Mutational analysis of a minibinder against a YpoC-like protein

The starting design was a 70-residue minibinder that lay with two helices against a largely helical surface of its target, a YpoC-like domain-containing protein from Bacillaceae. All structures and changes in binding described here were predicted by computation, and none was observed experimentally.

Target sequence: MSESIKPWESPEESVSTLLEQWSSLNEELHILFEKRAQKEAKPVMEKGINLFIDFLHWSNEKPVDSTTEIDFAGFKTKPVNIGERLDFIIARPTLFQSYMQLAELFIEQEKGFKKALAIKKLKK

Starting binder sequence: NKVIEKIIKYLKELYWLFEDLFEALYELKQTKNKKDKKKIIKQIYMVIEMIIRLFKEFIDFIKEEKKDDD

Co-folded model of the target and the binder:
């Protein structure tokens, strides 16, 4: 059923749905960090990281390939220093800094995606 | 009071970022490996930049509340 839908081919719709999921995770994460619930925060952070990886790929019209390392040079729309920032978040997912960094990455990628989408529509 | 709740939110987040900064500085003191030191120094720069941005957001919030009182 869902295998006939390729989210990287319809990024405006798939990214919109993805960002709703992130909004829910973001609210949950803030509560968990406020309670100092690092054990409970870790799996939610891991979900958020995977969601961001999907976002990065789909916003660049690319499928996610979990069997290979991410080639950040191949992405036209990406946050500044994405490799370094993402590596840190993955290595230290329970730091409050990592949560805030992940949230900033989502904001930066959304701005870049909307800009790229607007440019694409003007060229038509 | 929603204004006070928002001020508390900013202060809590700053406090948590400062905790992360102190942990990174302590880790830097204990680390001998040059490559690992370099990674920790980059982390320190990133958390300082986050603290600066959060202070800016906090100050902007205070300025906006002061405008509404006038």
């Amino acid at each position: 059923m869902s295998e006939s839908i390729k989210p990287w081919e319809s990024p405006e719709e798939s990214v919109s749905t993805l960002l709703e999921q992130w909004s829910s995770l973001n609210e949950e994460l803030h509560i968990l960090f406020e309670k100092r619930a690092q054990k409970e925060a870790k799996p939610v952070m891991e979900k958020g990281i995977n969601l961001f990886i999907d976002f990065l790929h789909w916003s660049n019209e690319k499928p996610v390939d979990s069997t290979t390392e991410i080639d950040f040079a191949g992405f036209k729309t990406k946050p500044v220093n994405i490799g370094e920032r993402l590596d840190f978040i993955i290595a230290r997912p329970t730091l409050f800094q990592s949560y805030m960094q992940l949230a900033e990455l989502f904001i930066e990628q959304e701005k870049g995606f909307k800009k790229a989408l607007a440019i694409k529509k003007l060229k038509k | 009071n929603k204004v006070i709740e928002k001020i508390i939110k900013y202060l809590k987040e700053l406090y948590w970022l400062f905790e992360d900064l102190f942990e990174a500085l302590y880790e830097l003191k204990q680390t001998k490996n040059k490559k690992d030191k370099k990674k920790i120094i980059k982390q320190i720069y990133m958390v300082i930049e986050m603290i600066i941005r959060l202070f800016k957001e906090f100050i902007d919030f205070i300025k906006e509340e002061k405008k509404d009182d006038d």

On the binder's first helix, E13, W16 and L17 gathered around target F96, and E13 also hydrogen-bonded to target H30. Binder D20 hydrogen-bonded to the backbone of target F96 and Q97, while binder K12, E19 and E27 formed salt bridges with target E34, R36 and R92, respectively. On the second helix, Q43 and M46 rested against target F88, V47 and M50 met target Q97, and K42 and R53 paired with target E84 and E104. Each step below mutated the binder and was compared with the current lead, initially this design.

Step 1 combined L to I at position 17, E to G at position 27 and M to L at position 46, and the calculation disfavored it. No reliable binding geometry emerged. Binder L17 had touched target F96, Q97 and M100, E27 had paired with target R92, and M46 had covered target F88. Any of these could have been disturbed, and the starting design was kept.

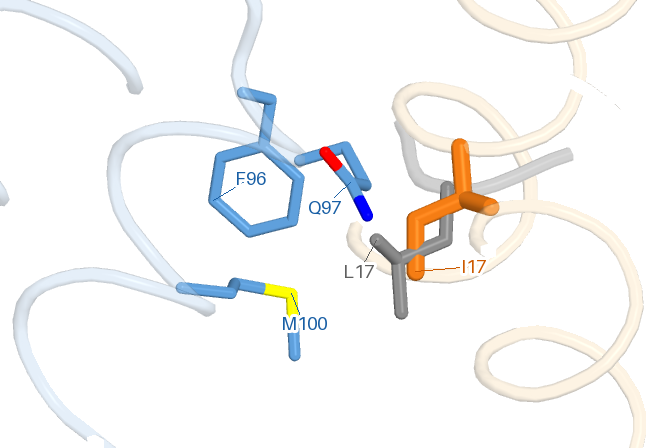
L to I at binder position 17 near target F96, Q97 and M100, with the old side chain in gray, the new one in orange and target residues in blue. Only one of the repeated predictions is pictured each time, with dashes for its possible hydrogen bonds; the text follows the consensus of the predictions, so the two can differ.

Step 2, E to N at position 27, gave higher predicted affinity. The neutral asparagine gave up the salt bridge and only grazed target R92, but binder E23, one turn away, took over the pairing. Binder Q43 also gained a hydrogen bond to target Q97. The arginine may have been better served from position 23. This variant became the current lead.

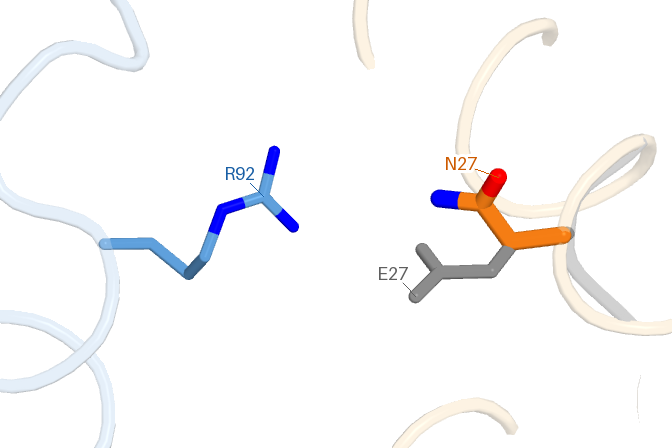
E to N at binder position 27, with target R92.

In step 3, K to R at position 9, E to R at position 13 and L to F at position 17 were together strongly disfavored by the calculation. The binder could no longer be placed with confidence. The original residues had lain against target H30, F96 and Q97, and three larger side chains may have crowded that patch. None was retained.

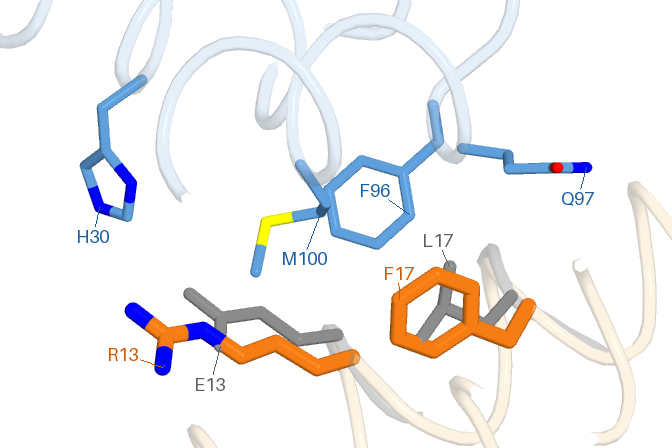
L to F at binder position 17 and E to R at position 13, with target H30, F96, Q97 and M100.

Step 4 changed E to L at position 13 alone, and predicted affinity was much lower. Leucine still touched target F96 but could not hydrogen-bond to target H30. Binder D20 also lost its packing against target L95 and Q97, and binder E23 its salt bridge. Position 13 therefore appeared to need a polar group, and the glutamate stayed.

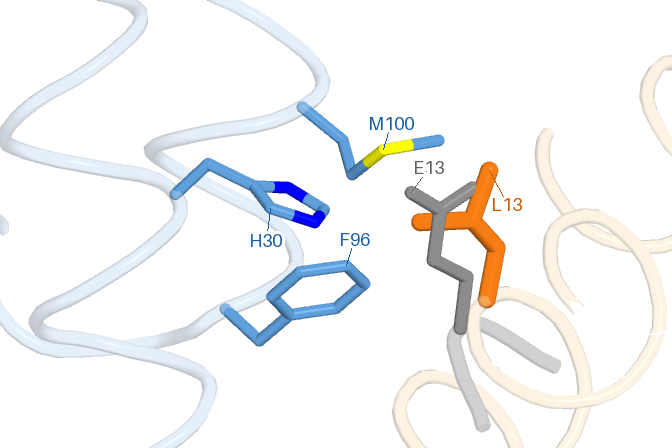
E to L at binder position 13, with target H30, F96 and M100.

The mutation in step 5, W to M at position 16, was favored by the calculation. Methionine lay against target E34 and F96 as tryptophan had, while binder K12 lost its salt bridge to target E34. A slimmer, flexible side chain may have fitted more easily, although the contacts alone did not account for the gain. M16 was carried forward.

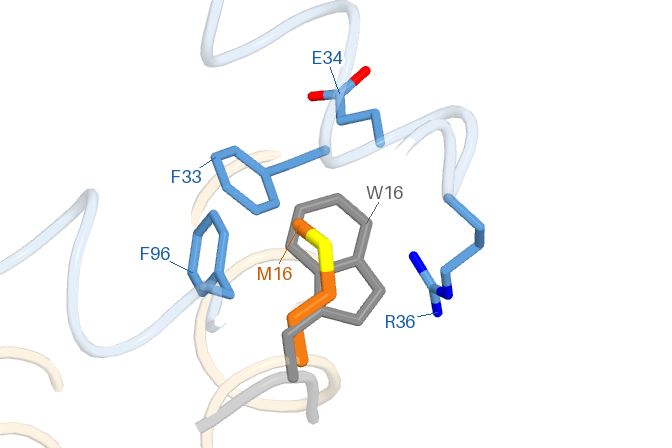
W to M at binder position 16, with target F33, E34, R36 and F96.

With K to Q at position 9 in step 6, predicted affinity was far lower. The variant had no dependable bound arrangement, even though the lysine had made only marginal contact with target H30. So light a contact did not explain the result. The current lead kept K9.

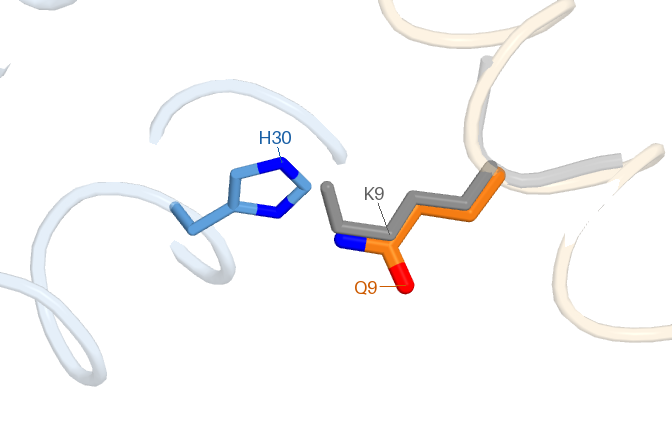
K to Q at binder position 9 near target H30, with the variant overlaid on the earlier design's pose.

Step 7 introduced E to N at position 13, Q to I at position 43 and M to Q at position 50, and predicted affinity was higher. Binder N13 preserved the hydrogen bond to target H30 and touched both target F96 and M100, suggesting that polarity was sufficient there without charge. Binder I43 gave up hydrogen bonding to target Q97 and lay against target F88 and R92. Binder Q50 kept methionine's packing against target Q97 and M100, while its amide added hydrogen bonds to target Q97 and E104. Individual contributions could not be separated, and all three entered the current lead.

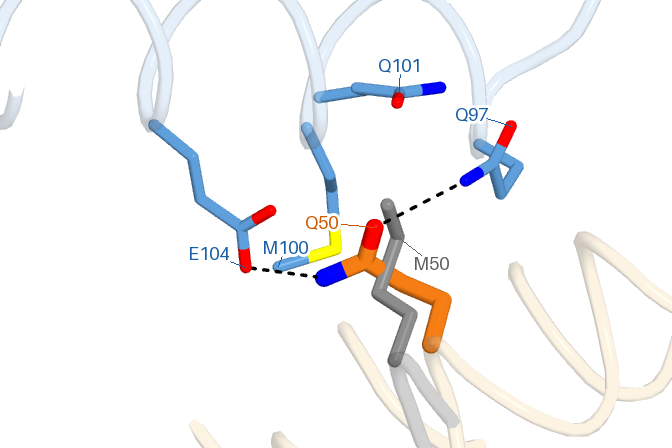
M to Q at binder position 50, with target Q97, M100, Q101 and E104.

Step 8, L to V at position 17, was heavily disfavored by the calculation. Leucine had spanned target F96, Q97 and M100, whereas the shorter, beta-branched valine reached only F96. Together with the earlier variants containing isoleucine or phenylalanine, this suggested that leucine's particular length and shape mattered. L17 was retained.

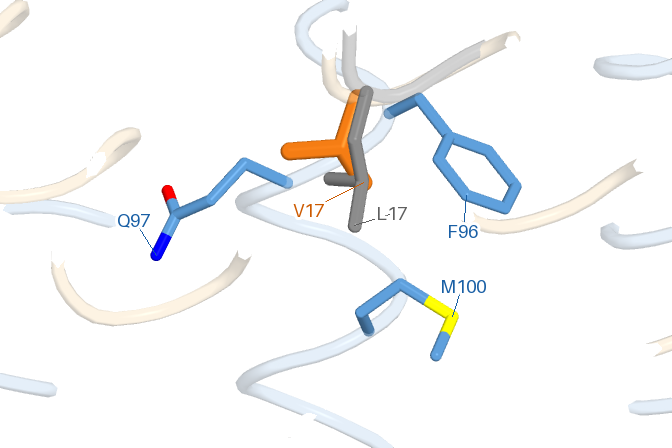
L to V at binder position 17, with target F96, Q97 and M100.

In step 9, K to E at position 12 made predicted affinity much lower. The lysine had by then been only loosely in touch with target E34, but glutamate put a negative charge beside that acidic residue, probably causing repulsion. Binder Q50 also lost its hydrogen bond to target Q97. The mutation was discarded.

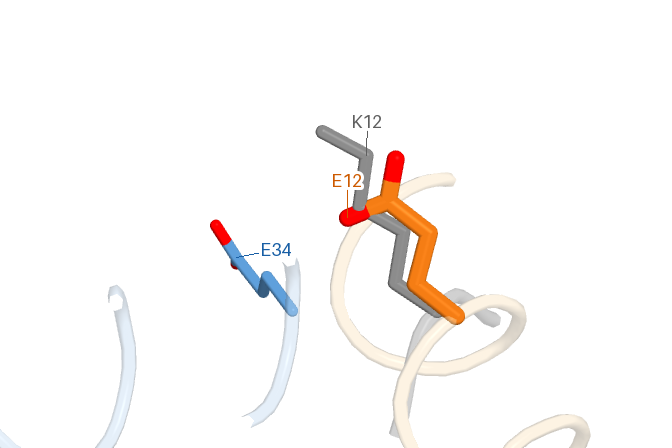
K to E at binder position 12, with target E34.

Step 10 comprised K to S at position 9, D to S at position 20 and M to R at position 46, a set the calculation strongly disfavored. No well-defined complex was obtained. Serine was probably too short to reproduce the hydrogen bonds from binder D20 to the backbone of target F96 and Q97, and arginine brought a charge to the position facing target F88. With K9 also replaced, the cause remained open, and the current lead stood.

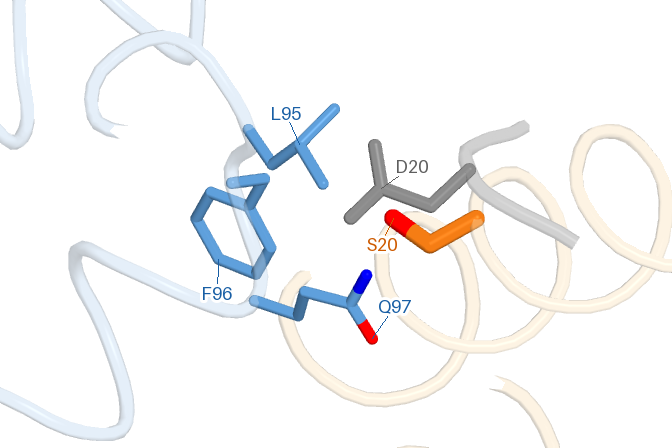
D to S at binder position 20, with target L95, F96 and Q97.

For K to T at position 9, N to Y at position 13 and R to Y at position 53, tested in step 11, predicted affinity was far lower. The binder's placement was uncertain. Tyrosine may have been too bulky for the space N13 occupied beside target H30, F96 and M100, and at position 53 it could not form a salt bridge with target E104. The loss of K9 could also have contributed. All three were dropped.

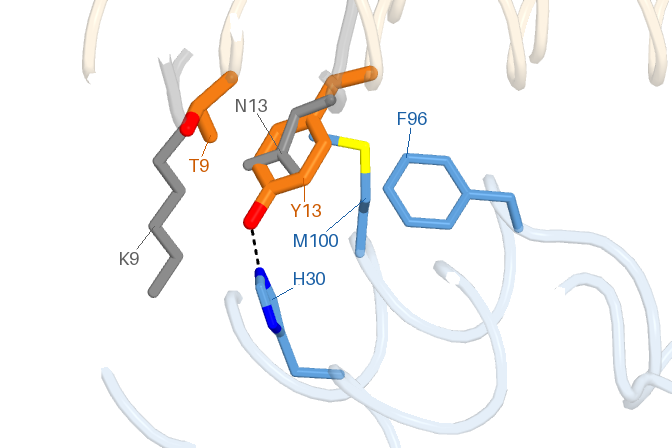
N to Y at binder position 13 and K to T at position 9, with target H30, F96 and M100.

Step 12 joined L to Q at position 17, E to S at position 19 and M to R at position 46, and was strongly disfavored by the calculation. It yielded no trustworthy bound structure. The mutations put polar groups where the binder had packed against target F96, M100 and F88, and removed the charge that had paired with target R36. Their effects could not be distinguished, and none was kept.

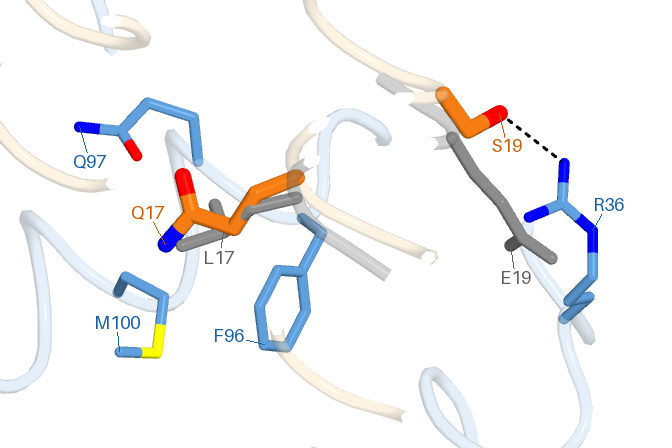
L to Q at binder position 17 and E to S at position 19, with target R36, F96, Q97 and M100.

The calculation favored step 13, which combined K to D at position 39, M to A at position 46 and F to T at position 55. Binder K39 had sat at the fringe of target R92, a like charge, whereas D39 formed a salt bridge with it. Binder A46 still touched target F88 despite its small size, and position 55 made no persistent target contact before or after. Elsewhere, binder Y15 replaced M16 against target R36, and binder K42 lost its salt bridge to target E84. No mutation could be credited alone, and the combination became the current lead.

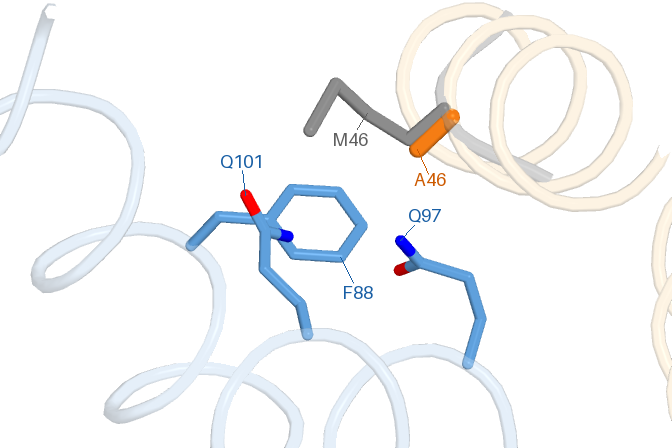
M to A at binder position 46, with target F88, Q97 and Q101.

Step 14, E to P at position 19, gave lower predicted affinity. Proline touched target R36 but could not maintain the salt bridge, and it may also have distorted the first helix. Binder N13 lost contact with target F96, and binder Y15 with target R36. The glutamate was kept.

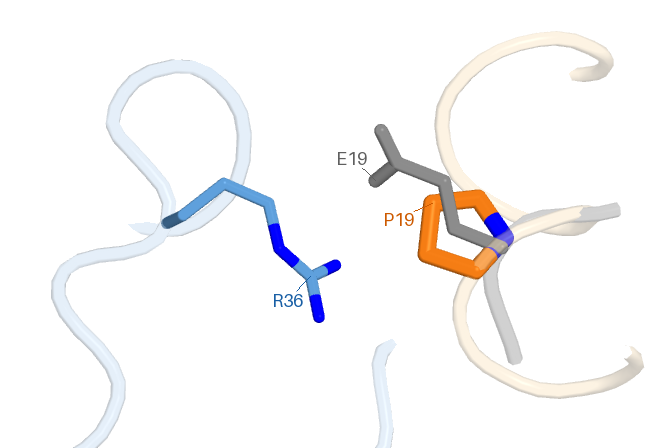
E to P at binder position 19, with target R36.

In step 15, A to G at position 46 was disfavored by the calculation. Removing the methyl group ended the contact with target F88 and left only a faint one with target Q97. That residue gained backbone hydrogen bonds involving binder I43 and V47 but lost its bond to binder Q50. Reduced packing and glycine's weak helix propensity were both plausible causes. A46 remained.

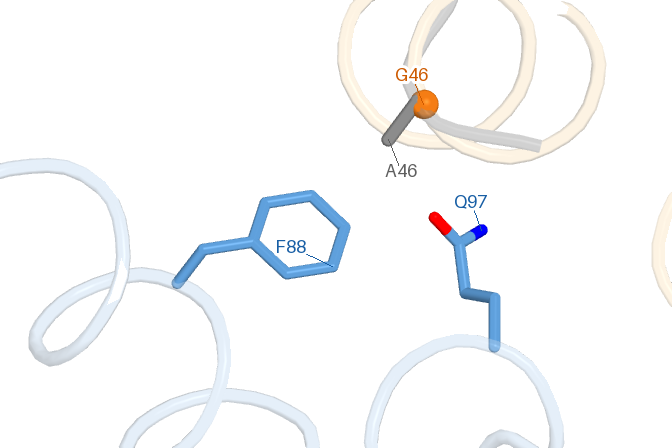
A to G at binder position 46, with target F88 and Q97.

Step 16 applied K to Y at position 42, I to Q at position 43 and Q to R at position 50, and predicted affinity was much lower. Binder Y42 hydrogen-bonded to target E84 and touched target F88, while position 43 lost its contact with F88. Binder R50 formed a salt bridge with target E104 and hydrogen-bonded to target Q101 instead of Q97. These seemingly reasonable contacts did not explain so large a decline. The current lead was unchanged.

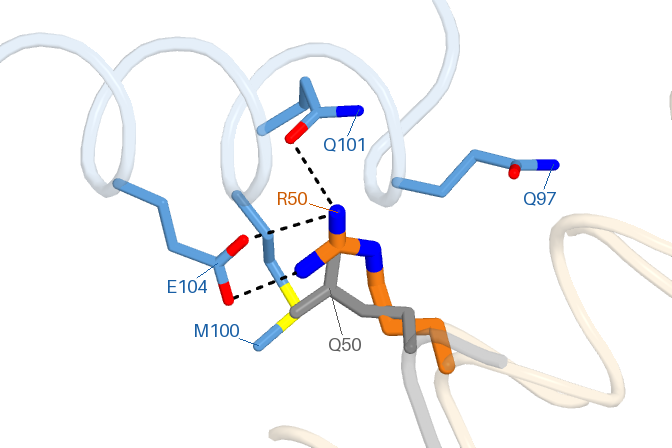
Q to R at binder position 50, with target Q97, M100, Q101 and E104.

A to K at position 46, in step 17, was sharply disfavored by the calculation. No credible docked arrangement was found. Since methionine had been accommodated against target F88, length alone was an unlikely cause. A positive charge beside the aromatic ring and near target R92 was more plausible, consistent with the earlier variants carrying arginine here. Alanine was retained.

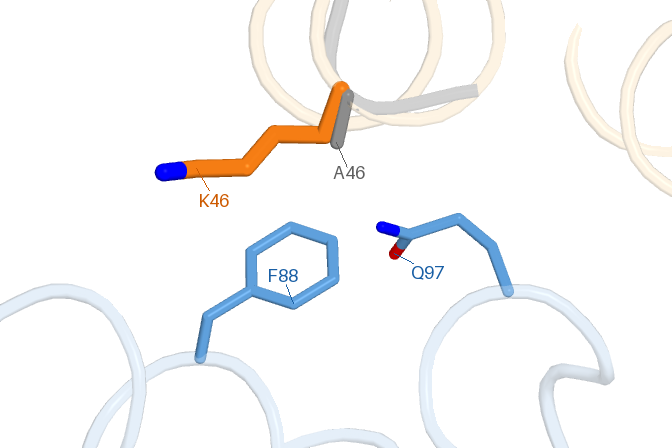
A to K at binder position 46 near target F88 and Q97, with the variant overlaid on the earlier design's pose.

Step 18, K to Q at position 42, left predicted affinity essentially unchanged. Lysine had only brushed target F88 and R92. Glutamine settled against F88, but binder D39 lost its salt bridge to R92, and the two effects may have canceled. The mutation was not adopted.

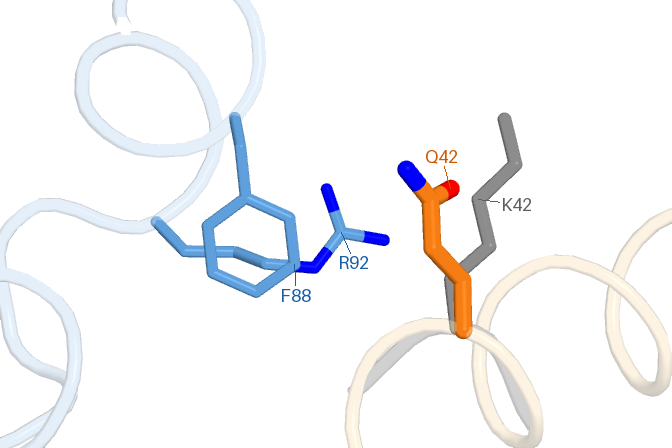
K to Q at binder position 42, with target F88 and R92.

The best design overall was that of step 13, which accumulated the mutations from steps 2, 5, 7 and 13. Its predicted affinity was far higher than that of the starting design, and its interface was modelled with confidence.

Final binder sequence: NKVIEKIIKYLKNLYMLFEDLFEALYNLKQTKNKKDKKDIIKIIYAVIEQIIRLTKEFIDFIKEEKKDDD

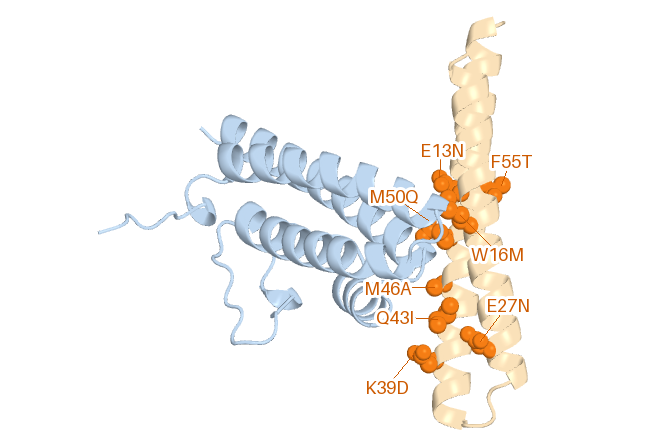
The whole final complex, with the target in pale blue, the binder in pale orange and side chains that differ from the start as orange spheres.

Taken together, the predictions favored a binder that surrounded target F96, Q97 and M100 with moderately sized side chains. On the first helix, this meant leucine at position 17, methionine rather than tryptophan at 16, and a compact polar residue at 13 that could hydrogen-bond to target H30. Binder D20 held the target backbone in every lead, although it was never mutated alone. On the second helix, the favored design set nonpolar I43 and A46 against target F88, V47 against target Q97, and the amide of Q50 between target Q97 and E104. Complementary charges lined the edge, with binder E19 facing target R36, D39 facing target R92 and R53 facing target E104.

The predictions argued against leucine at binder position 13, valine at 17, an acid at 12, proline at 19, and glycine or a positive charge at 46. Every variant that replaced binder K9 was also strongly disfavored, for reasons its contacts did not reveal.